# Mutations at the interface of a nanobody and a cyanobacterial tetratricopeptide repeat protein

The target was a tetratricopeptide repeat protein from Cyanobacteriota. Its site lay across helices bearing a mixture of nonpolar, polar and charged side chains.

Target sequence: MSQIQEKHTTAMDLAEAGFTAKLQGNLEQASQLIREAFENEQAAAELIAHQLDAEPSRSILHRSAATLAVDCGEFKAAERLIATALSGNPPEQIAEELKDLFIKINLRPYLERNGINIDNEKINALILKSK

Starting nanobody (VHH): QVQLVESGGGLVQTGDSLRLSCAASGRTFSIFYMGWFRQAPGKERELVAAIRLDSGRTYYADFAKGRFTISRDNAKNMLYLRMSSLKPEDTAVYYCAALRHFGYLVDPDNYTYWGQGTQVTVSS

Computed backbone of the complex, before any changes:
């Protein structure tokens, strides 16, 4: 089993435990486990980052790591992962997902910087739909 | 896009066995889990079983443990649910579903792709 696969498998195990803990109301434990899942998936993405021909695996790992980063509130890490994936050759469907995630991270800050007051219910509905 | 097509449903008697099949086609490379859900009339969809594609690890609802077996044929891109010791309360439409990333296995809202469903009816 490659080091990349080992990190990904560990991230899957940790994420399952984390989401289970969240469903059970153990929010502190869930947060810790999901963060560990993020760290392992990020490590897998970093190991494959320079293998531009290793698609779709390269883009899948970056997308999943970025999603976990958002779950952990690690928005700078999420943006870096998205940018790294998009700078390569992601399959079109995954590229669209990465761009959507980037918009999800930045929509509210962008509107606020430009003095745009969009209906908070519509913004919250869009954000909740993306979770 | 991923297309999921179920087959194998039908009318059976209490105590019978039945095997459901789900053919997956399209861009399946991003799928993390596949699973079976069921929905009886007037009830919400509920997870029956799921399989994690990286390891083959399986997950079962309490009502399915010991009676149902989920399995996958990677070469044929097929997902199976073998149901034994069927009871009238197992009567439902059974759906194949695919989950593309991390999420709650039991929450149908996390699943991106769904089949059309296949009816299983268990008479007493």

All structures and outcomes here were computed, and none was measured in an experiment. Numbering runs sequentially along each chain, without an antibody scheme, and residues are the nanobody's unless assigned to the target.

In the starting model, CDR1 reached target M12, E16, I60 and I94, while CDR2 faced the target's acidic D13 and E16. CDR3 placed F102 among target A11, M12, A15, F19, E41, S64 and L68. A script chose the mutations, and each mutant was built from and compared with the baseline, the best design up to that point.

## 1. R52Y and D54R

The CDR2 pair R52Y and D54R was computed to be unfavorable and was not kept. R52 had formed salt bridges with target D13 and E16, whereas tyrosine only rested against the latter. R54 picked up a bridge to target D13, but Y33 lost its hydrogen bond to target E16. The relocated positive charge apparently did not replace the original network.

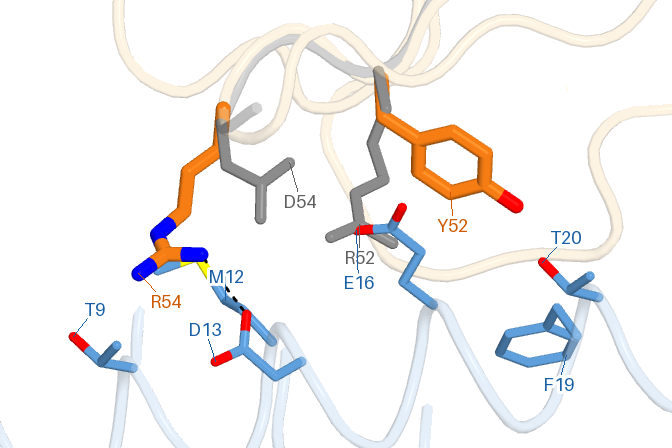
R52Y and D54R near target M12, D13 and E16, with the old binder laid onto the new pose (old side chains gray, new ones orange, target residues blue). Throughout, dashed lines are the polar contacts of just the one model drawn; the text goes by what most predictions agree on, which may be fewer bonds.

## 2. F102Y

In CDR3, F102Y came out behind in the prediction, leaving the baseline unchanged. Tyrosine hydrogen-bonded to target D71 and the backbone of target T67, but lost contact with target A11, M12, E41 and S64. Satisfying the hydroxyl may have drawn the ring out of its pocket.

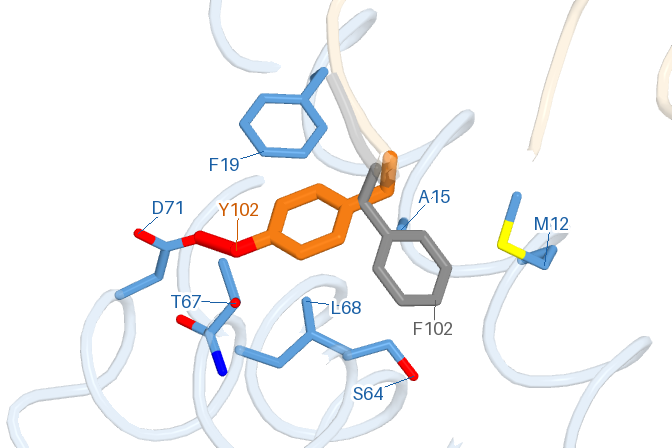
F102Y with target M12, A15, T67, L68 and D71.

## 3. G103K and L105F

Together, G103K and L105F in CDR3 were predicted to strengthen binding, and both entered the baseline. F105 lay against target E16, where leucine had made no stable contact, while K103, like glycine, only grazed target F19. R57 lost its salt bridge to target D13. The added aromatic surface may have helped, as may a less flexible loop without glycine, but neither mutation was made alone.

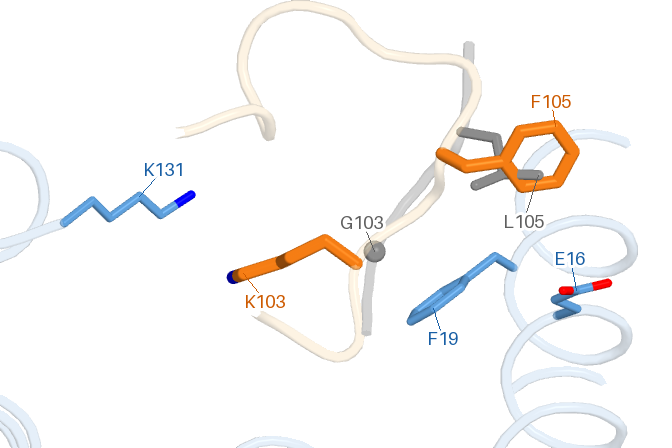
G103K and L105F with target E16, F19 and K131.

## 4. F102W

F102W was expected to enhance affinity and was carried forward alongside K103 and F105. Tryptophan preserved the contacts with target A11, M12, A15, E41, S64 and L68, adding hydrogen bonds to target T67 and the backbone of target S64. Elsewhere, R27 reached target Q93 and F32 left target H8 and I60. Unlike tyrosine, tryptophan seemed able to supply a hydrogen-bond donor while staying in the pocket.

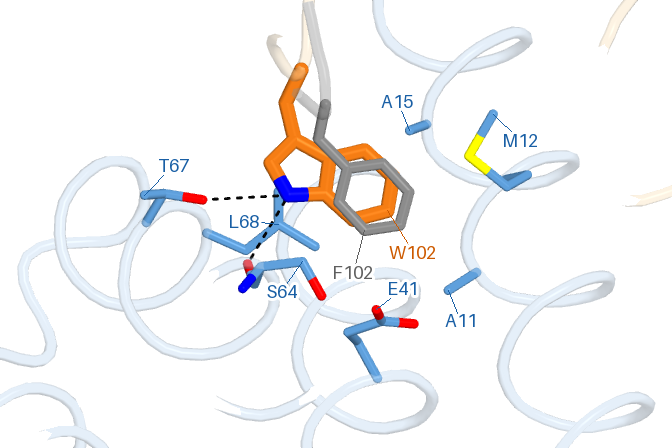
F102W among target A11, M12, A15, S64, T67 and L68.

## 5. K103Y

The CDR3 mutant K103Y came out far behind in the prediction, so lysine stayed. In place of a glancing contact with target F19, tyrosine leaned on target K131. The hydrogen bonds from W102 to target T67 and from D54 to target T9 disappeared, suggesting that the new contact disturbed more useful ones.

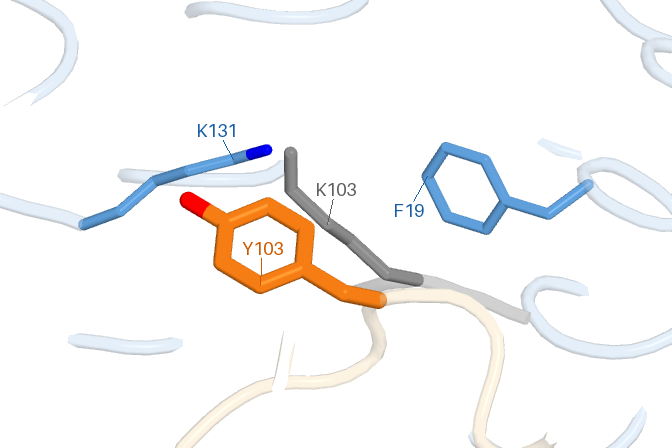
K103Y with target F19 and K131.

## 6. D54S and W102F

Combining D54S in CDR2 with W102F in CDR3 was computed to be strongly unfavorable, and both were discarded. Serine lost the hydrogen bond to target T9 and scarcely reached target M12. Phenylalanine remained in the pocket but could not hydrogen-bond to target S64 or T67. Given mutant 4, the reversion probably contributed, but the share due to D54S was unresolved.

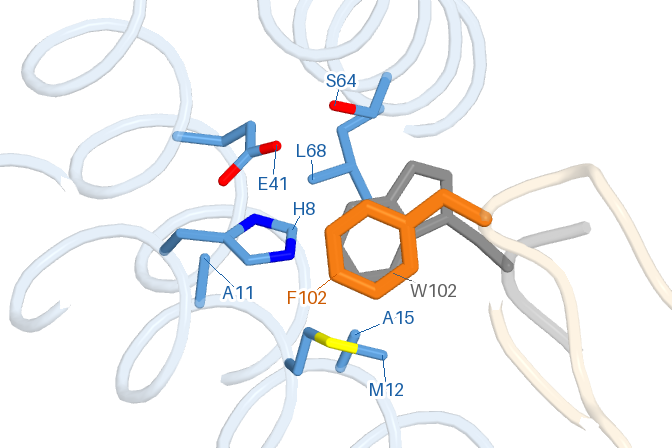
W102F among target A11, M12, A15, S64 and L68.

## 7. F32W

F32W in CDR1 was predicted to weaken binding greatly and was dropped. Phenylalanine had contacted target M12, and tryptophan extended to target H8, I60 and S64 as well. However, Y33 lost target M12, W102 lost target A11, and D54 lost its hydrogen bond to target T9. The larger ring may have displaced its neighbors.

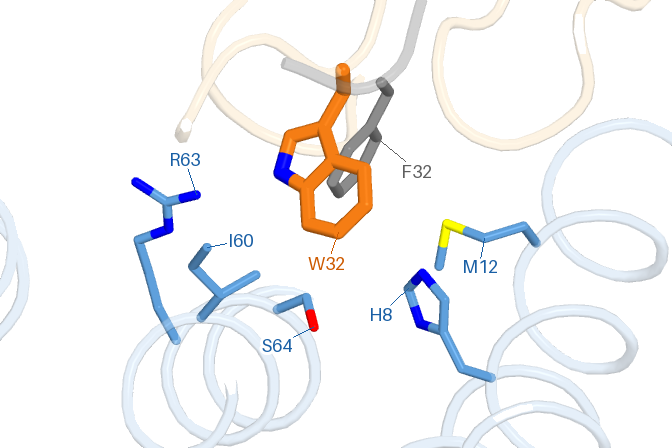
F32W with target H8, M12, I60 and S64.

## 8. Y104R

The CDR3 mutation Y104R was expected to reduce affinity sharply, and tyrosine was retained. Y104 had covered target F19 and L23. Arginine kept the former contact and formed a salt bridge with target D71, while W102 lost its hydrogen bond to target T67. The new ion pair apparently could not repay the lost nonpolar contact and hydrogen bond.

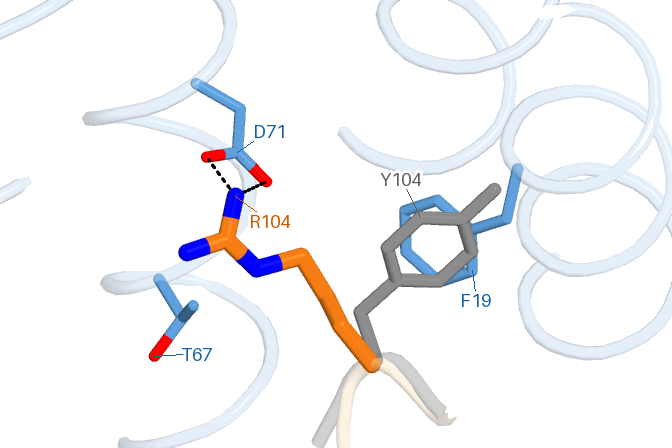
Y104R near target F19, T67 and D71, with the old binder laid onto the new pose.

## 9. Y33D

With Y33D in CDR1, the mutant came out behind in the prediction and was set aside. Tyrosine had rested on target M12 and hydrogen-bonded to target E16. Aspartate made no lasting contact, and the nanobody adopted a different pose. A short carboxylate is probably ill suited to this acidic surface.

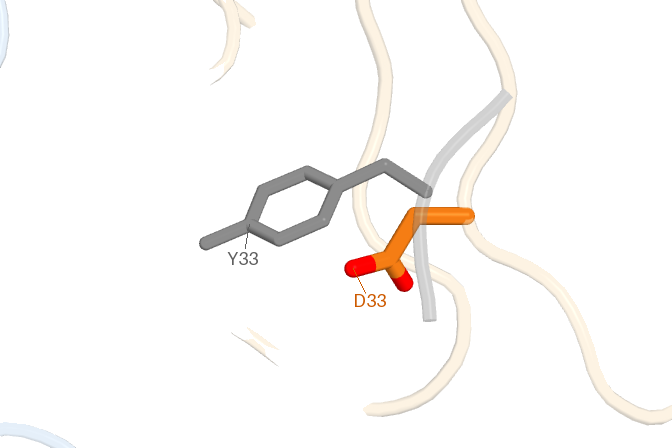
Y33D with the old binder laid onto the new pose and no target residue close enough to draw.

## 10. R52K

R52K in CDR2 was computed to be highly unfavorable, so arginine remained. R52 had lain against target M12 while bridging target D13 and E16. The mutant could not be placed reliably, leaving its contacts unknown. Since lysine preserves the charge, arginine's reach and broad guanidinium group may have been what mattered.

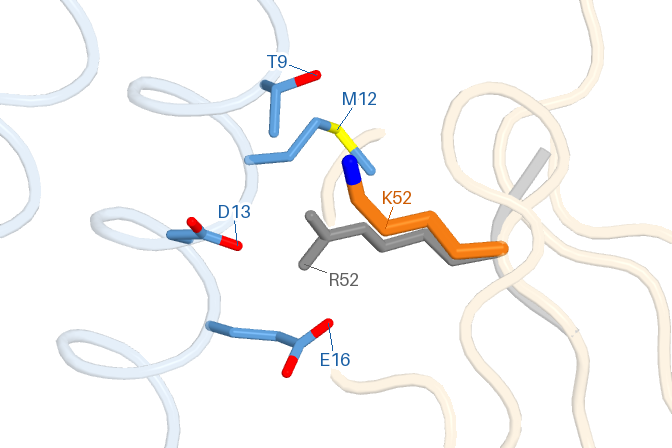
R52K laid onto the earlier design's pose, with target T9, M12, D13 and E16.

## 11. F32E and W102F

Pairing F32E in CDR1 with W102F in CDR3 was predicted to weaken binding substantially, and neither was adopted. Glutamate only brushed target M12, which the ring of F32 had contacted steadily. Position 102 again lost its hydrogen bonds, as did D54. A charge beside nonpolar target residues may have added to the cost of the reversion.

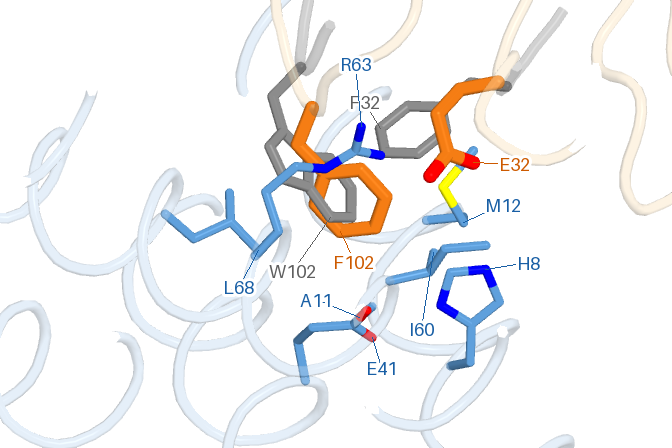
F32E and W102F with target H8, M12, I60, R63 and L68.

## 12. Y33W

The prediction put Y33W in CDR1 far behind the baseline, which stood. Tryptophan reproduced neither tyrosine's contact with target M12 nor its hydrogen bond to target E16. Y59 also lost its hold on target E16. A bulkier ring without the hydroxyl seemed to disrupt the arrangement around this glutamate.

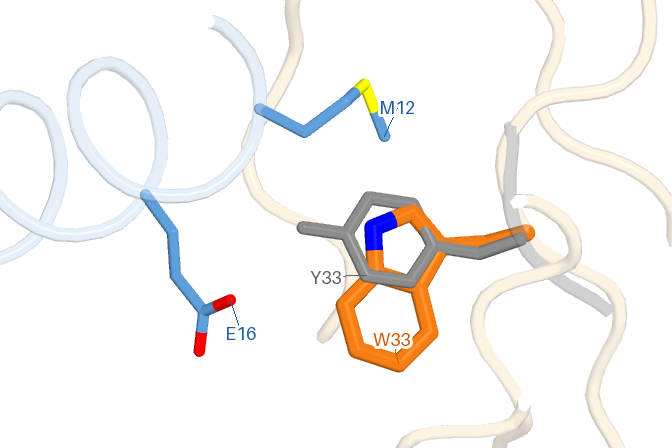
Y33W with target M12 and E16.

## 13. Y33G and Y104M

Y33G in CDR1 with Y104M in CDR3 was expected to reduce affinity greatly, and both tyrosines were kept. Glycine gave up the contacts with target M12 and E16, while methionine reached target F19 but no longer target L23. New contacts from S30 and F32 apparently did not compensate, although the cost could not be divided between the mutations.

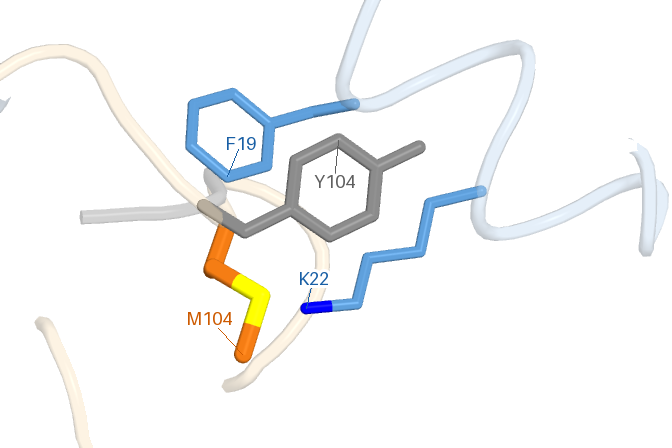
Y104M near target F19 and K22, with the old binder laid onto the new pose.

## 14. L99A and W102F

The CDR3 combination of L99A and W102F was computed to be very unfavorable and was rejected. Neither residue at position 99 consistently touched the target. F102 lacked tryptophan's hydrogen bonds and its contacts with target A11 and E41. L99 might support the loop from within, but the contacts did not establish such a role.

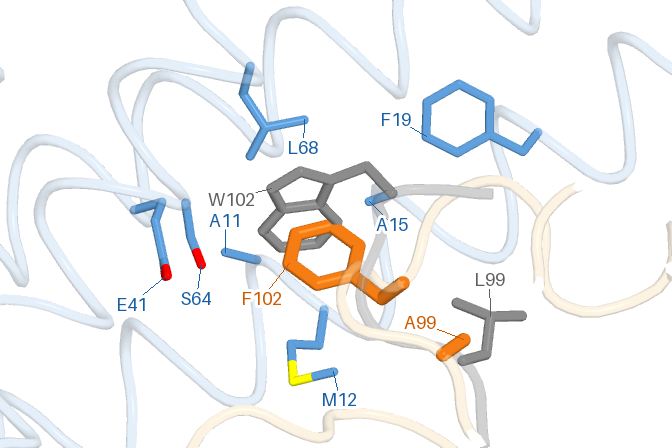
L99A and W102F with target A11, M12, A15, E41, S64 and L68.

## 15. R27D and H101Y

R27D in CDR1 and H101Y in CDR3 were jointly predicted to weaken binding and were not carried forward. Aspartate lost arginine's contact with target Q93, while tyrosine met target R63, where histidine had lacked a stable partner. S30 and F32 gained contacts, but D54 and W102 lost some. These mixed changes offered no clear explanation.

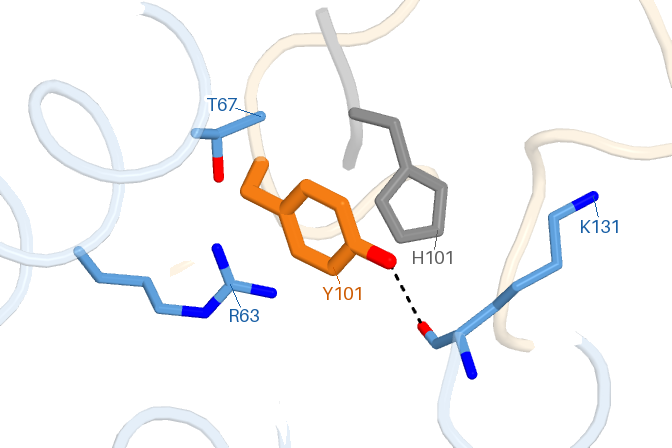
H101Y with target R63, T67 and K131.

## 16. R52G and D54G

The CDR2 mutant carrying R52G and D54G came out far behind in the prediction and was abandoned. The salt bridges to target D13 and E16, the hydrogen bond to target T9 and the pair's contacts with target M12 all vanished, and the pose changed. Missing side chains and a more flexible loop could both have contributed.

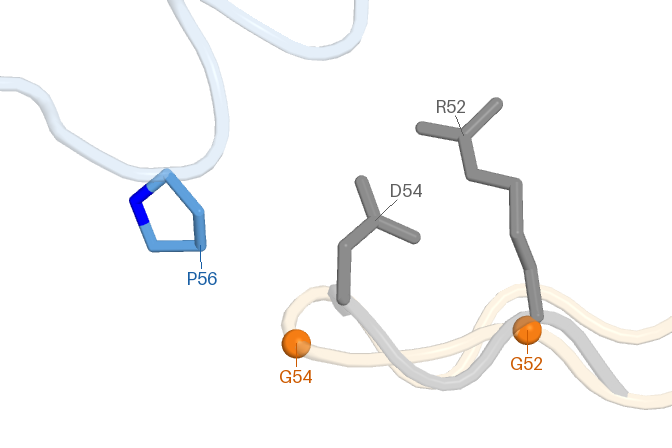
R52G and D54G near target P56, with the old binder laid onto the new pose.

## 17. Y59I

In CDR2, Y59I was expected to reduce affinity severely, so tyrosine stayed. Y59 had both lain against target E16 and hydrogen-bonded to it. No dependable pose emerged for the mutant. Isoleucine is shorter and lacks a hydroxyl, so loss of that interaction was a plausible cause.

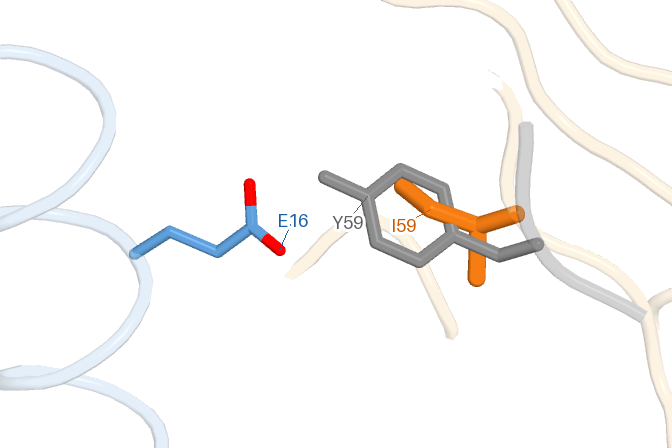
Y59I with target E16.

## 18. R57L

R57L in CDR2 was computed to be strongly unfavorable and was not retained. R57 only skimmed target D13 and E16 in the baseline, and the mutant's placement was too uncertain to interpret. Direct contacts therefore did not explain so large an effect, although longer-range attraction to the acidic patch might.

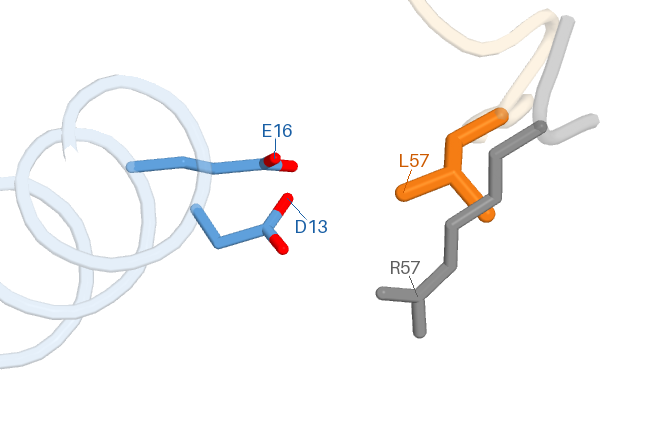
R57L with target D13 and E16.

## Final design and interface preferences

The best design carried G103K, L105F and F102W. It came out far ahead of the starting nanobody in the prediction, and its interface was modelled with moderate confidence.

Final sequence: QVQLVESGGGLVQTGDSLRLSCAASGRTFSIFYMGWFRQAPGKERELVAAIRLDSGRTYYADFAKGRFTISRDNAKNMLYLRMSSLKPEDTAVYYCAALRHWKYFVDPDNYTYWGQGTQVTVSS

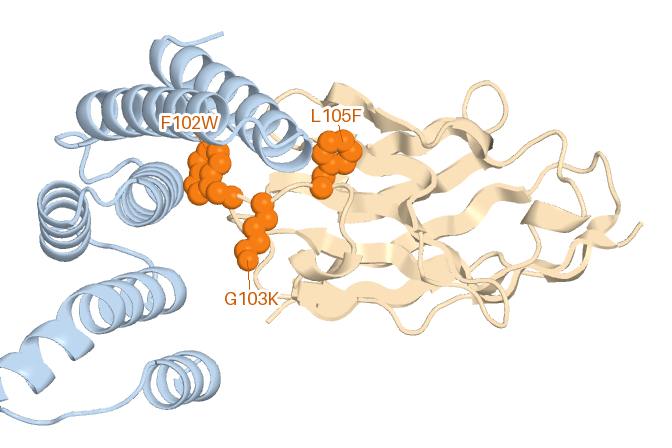
The final complex, with the target pale blue, the binder pale orange and side chains that differ from the start as orange spheres.

The predictions favored tryptophan at position 102, filling the pocket lined by target A11, M12, A15 and L68 while hydrogen-bonding to target S64 and T67. Around target D13 and E16, they favored arginines at positions 52 and 57 and hydrogen-bonding tyrosines at 33 and 59. Nonpolar surfaces were best served by F32 on target M12 and Y104 on target F19 and L23. K103 and F105 were favored as a pair, and the hydrogen bond from D54 to target T9 was missing in several unfavorable mutants, though its value was never isolated.

The predictions argued against tryptophan or acidic side chains at positions 32 and 33, tyrosine at 102 or 103, and replacement of the CDR2 arginines, even by lysine at 52. Overall, they favored adding contacts that left the pocket filled and the network around target E16 intact.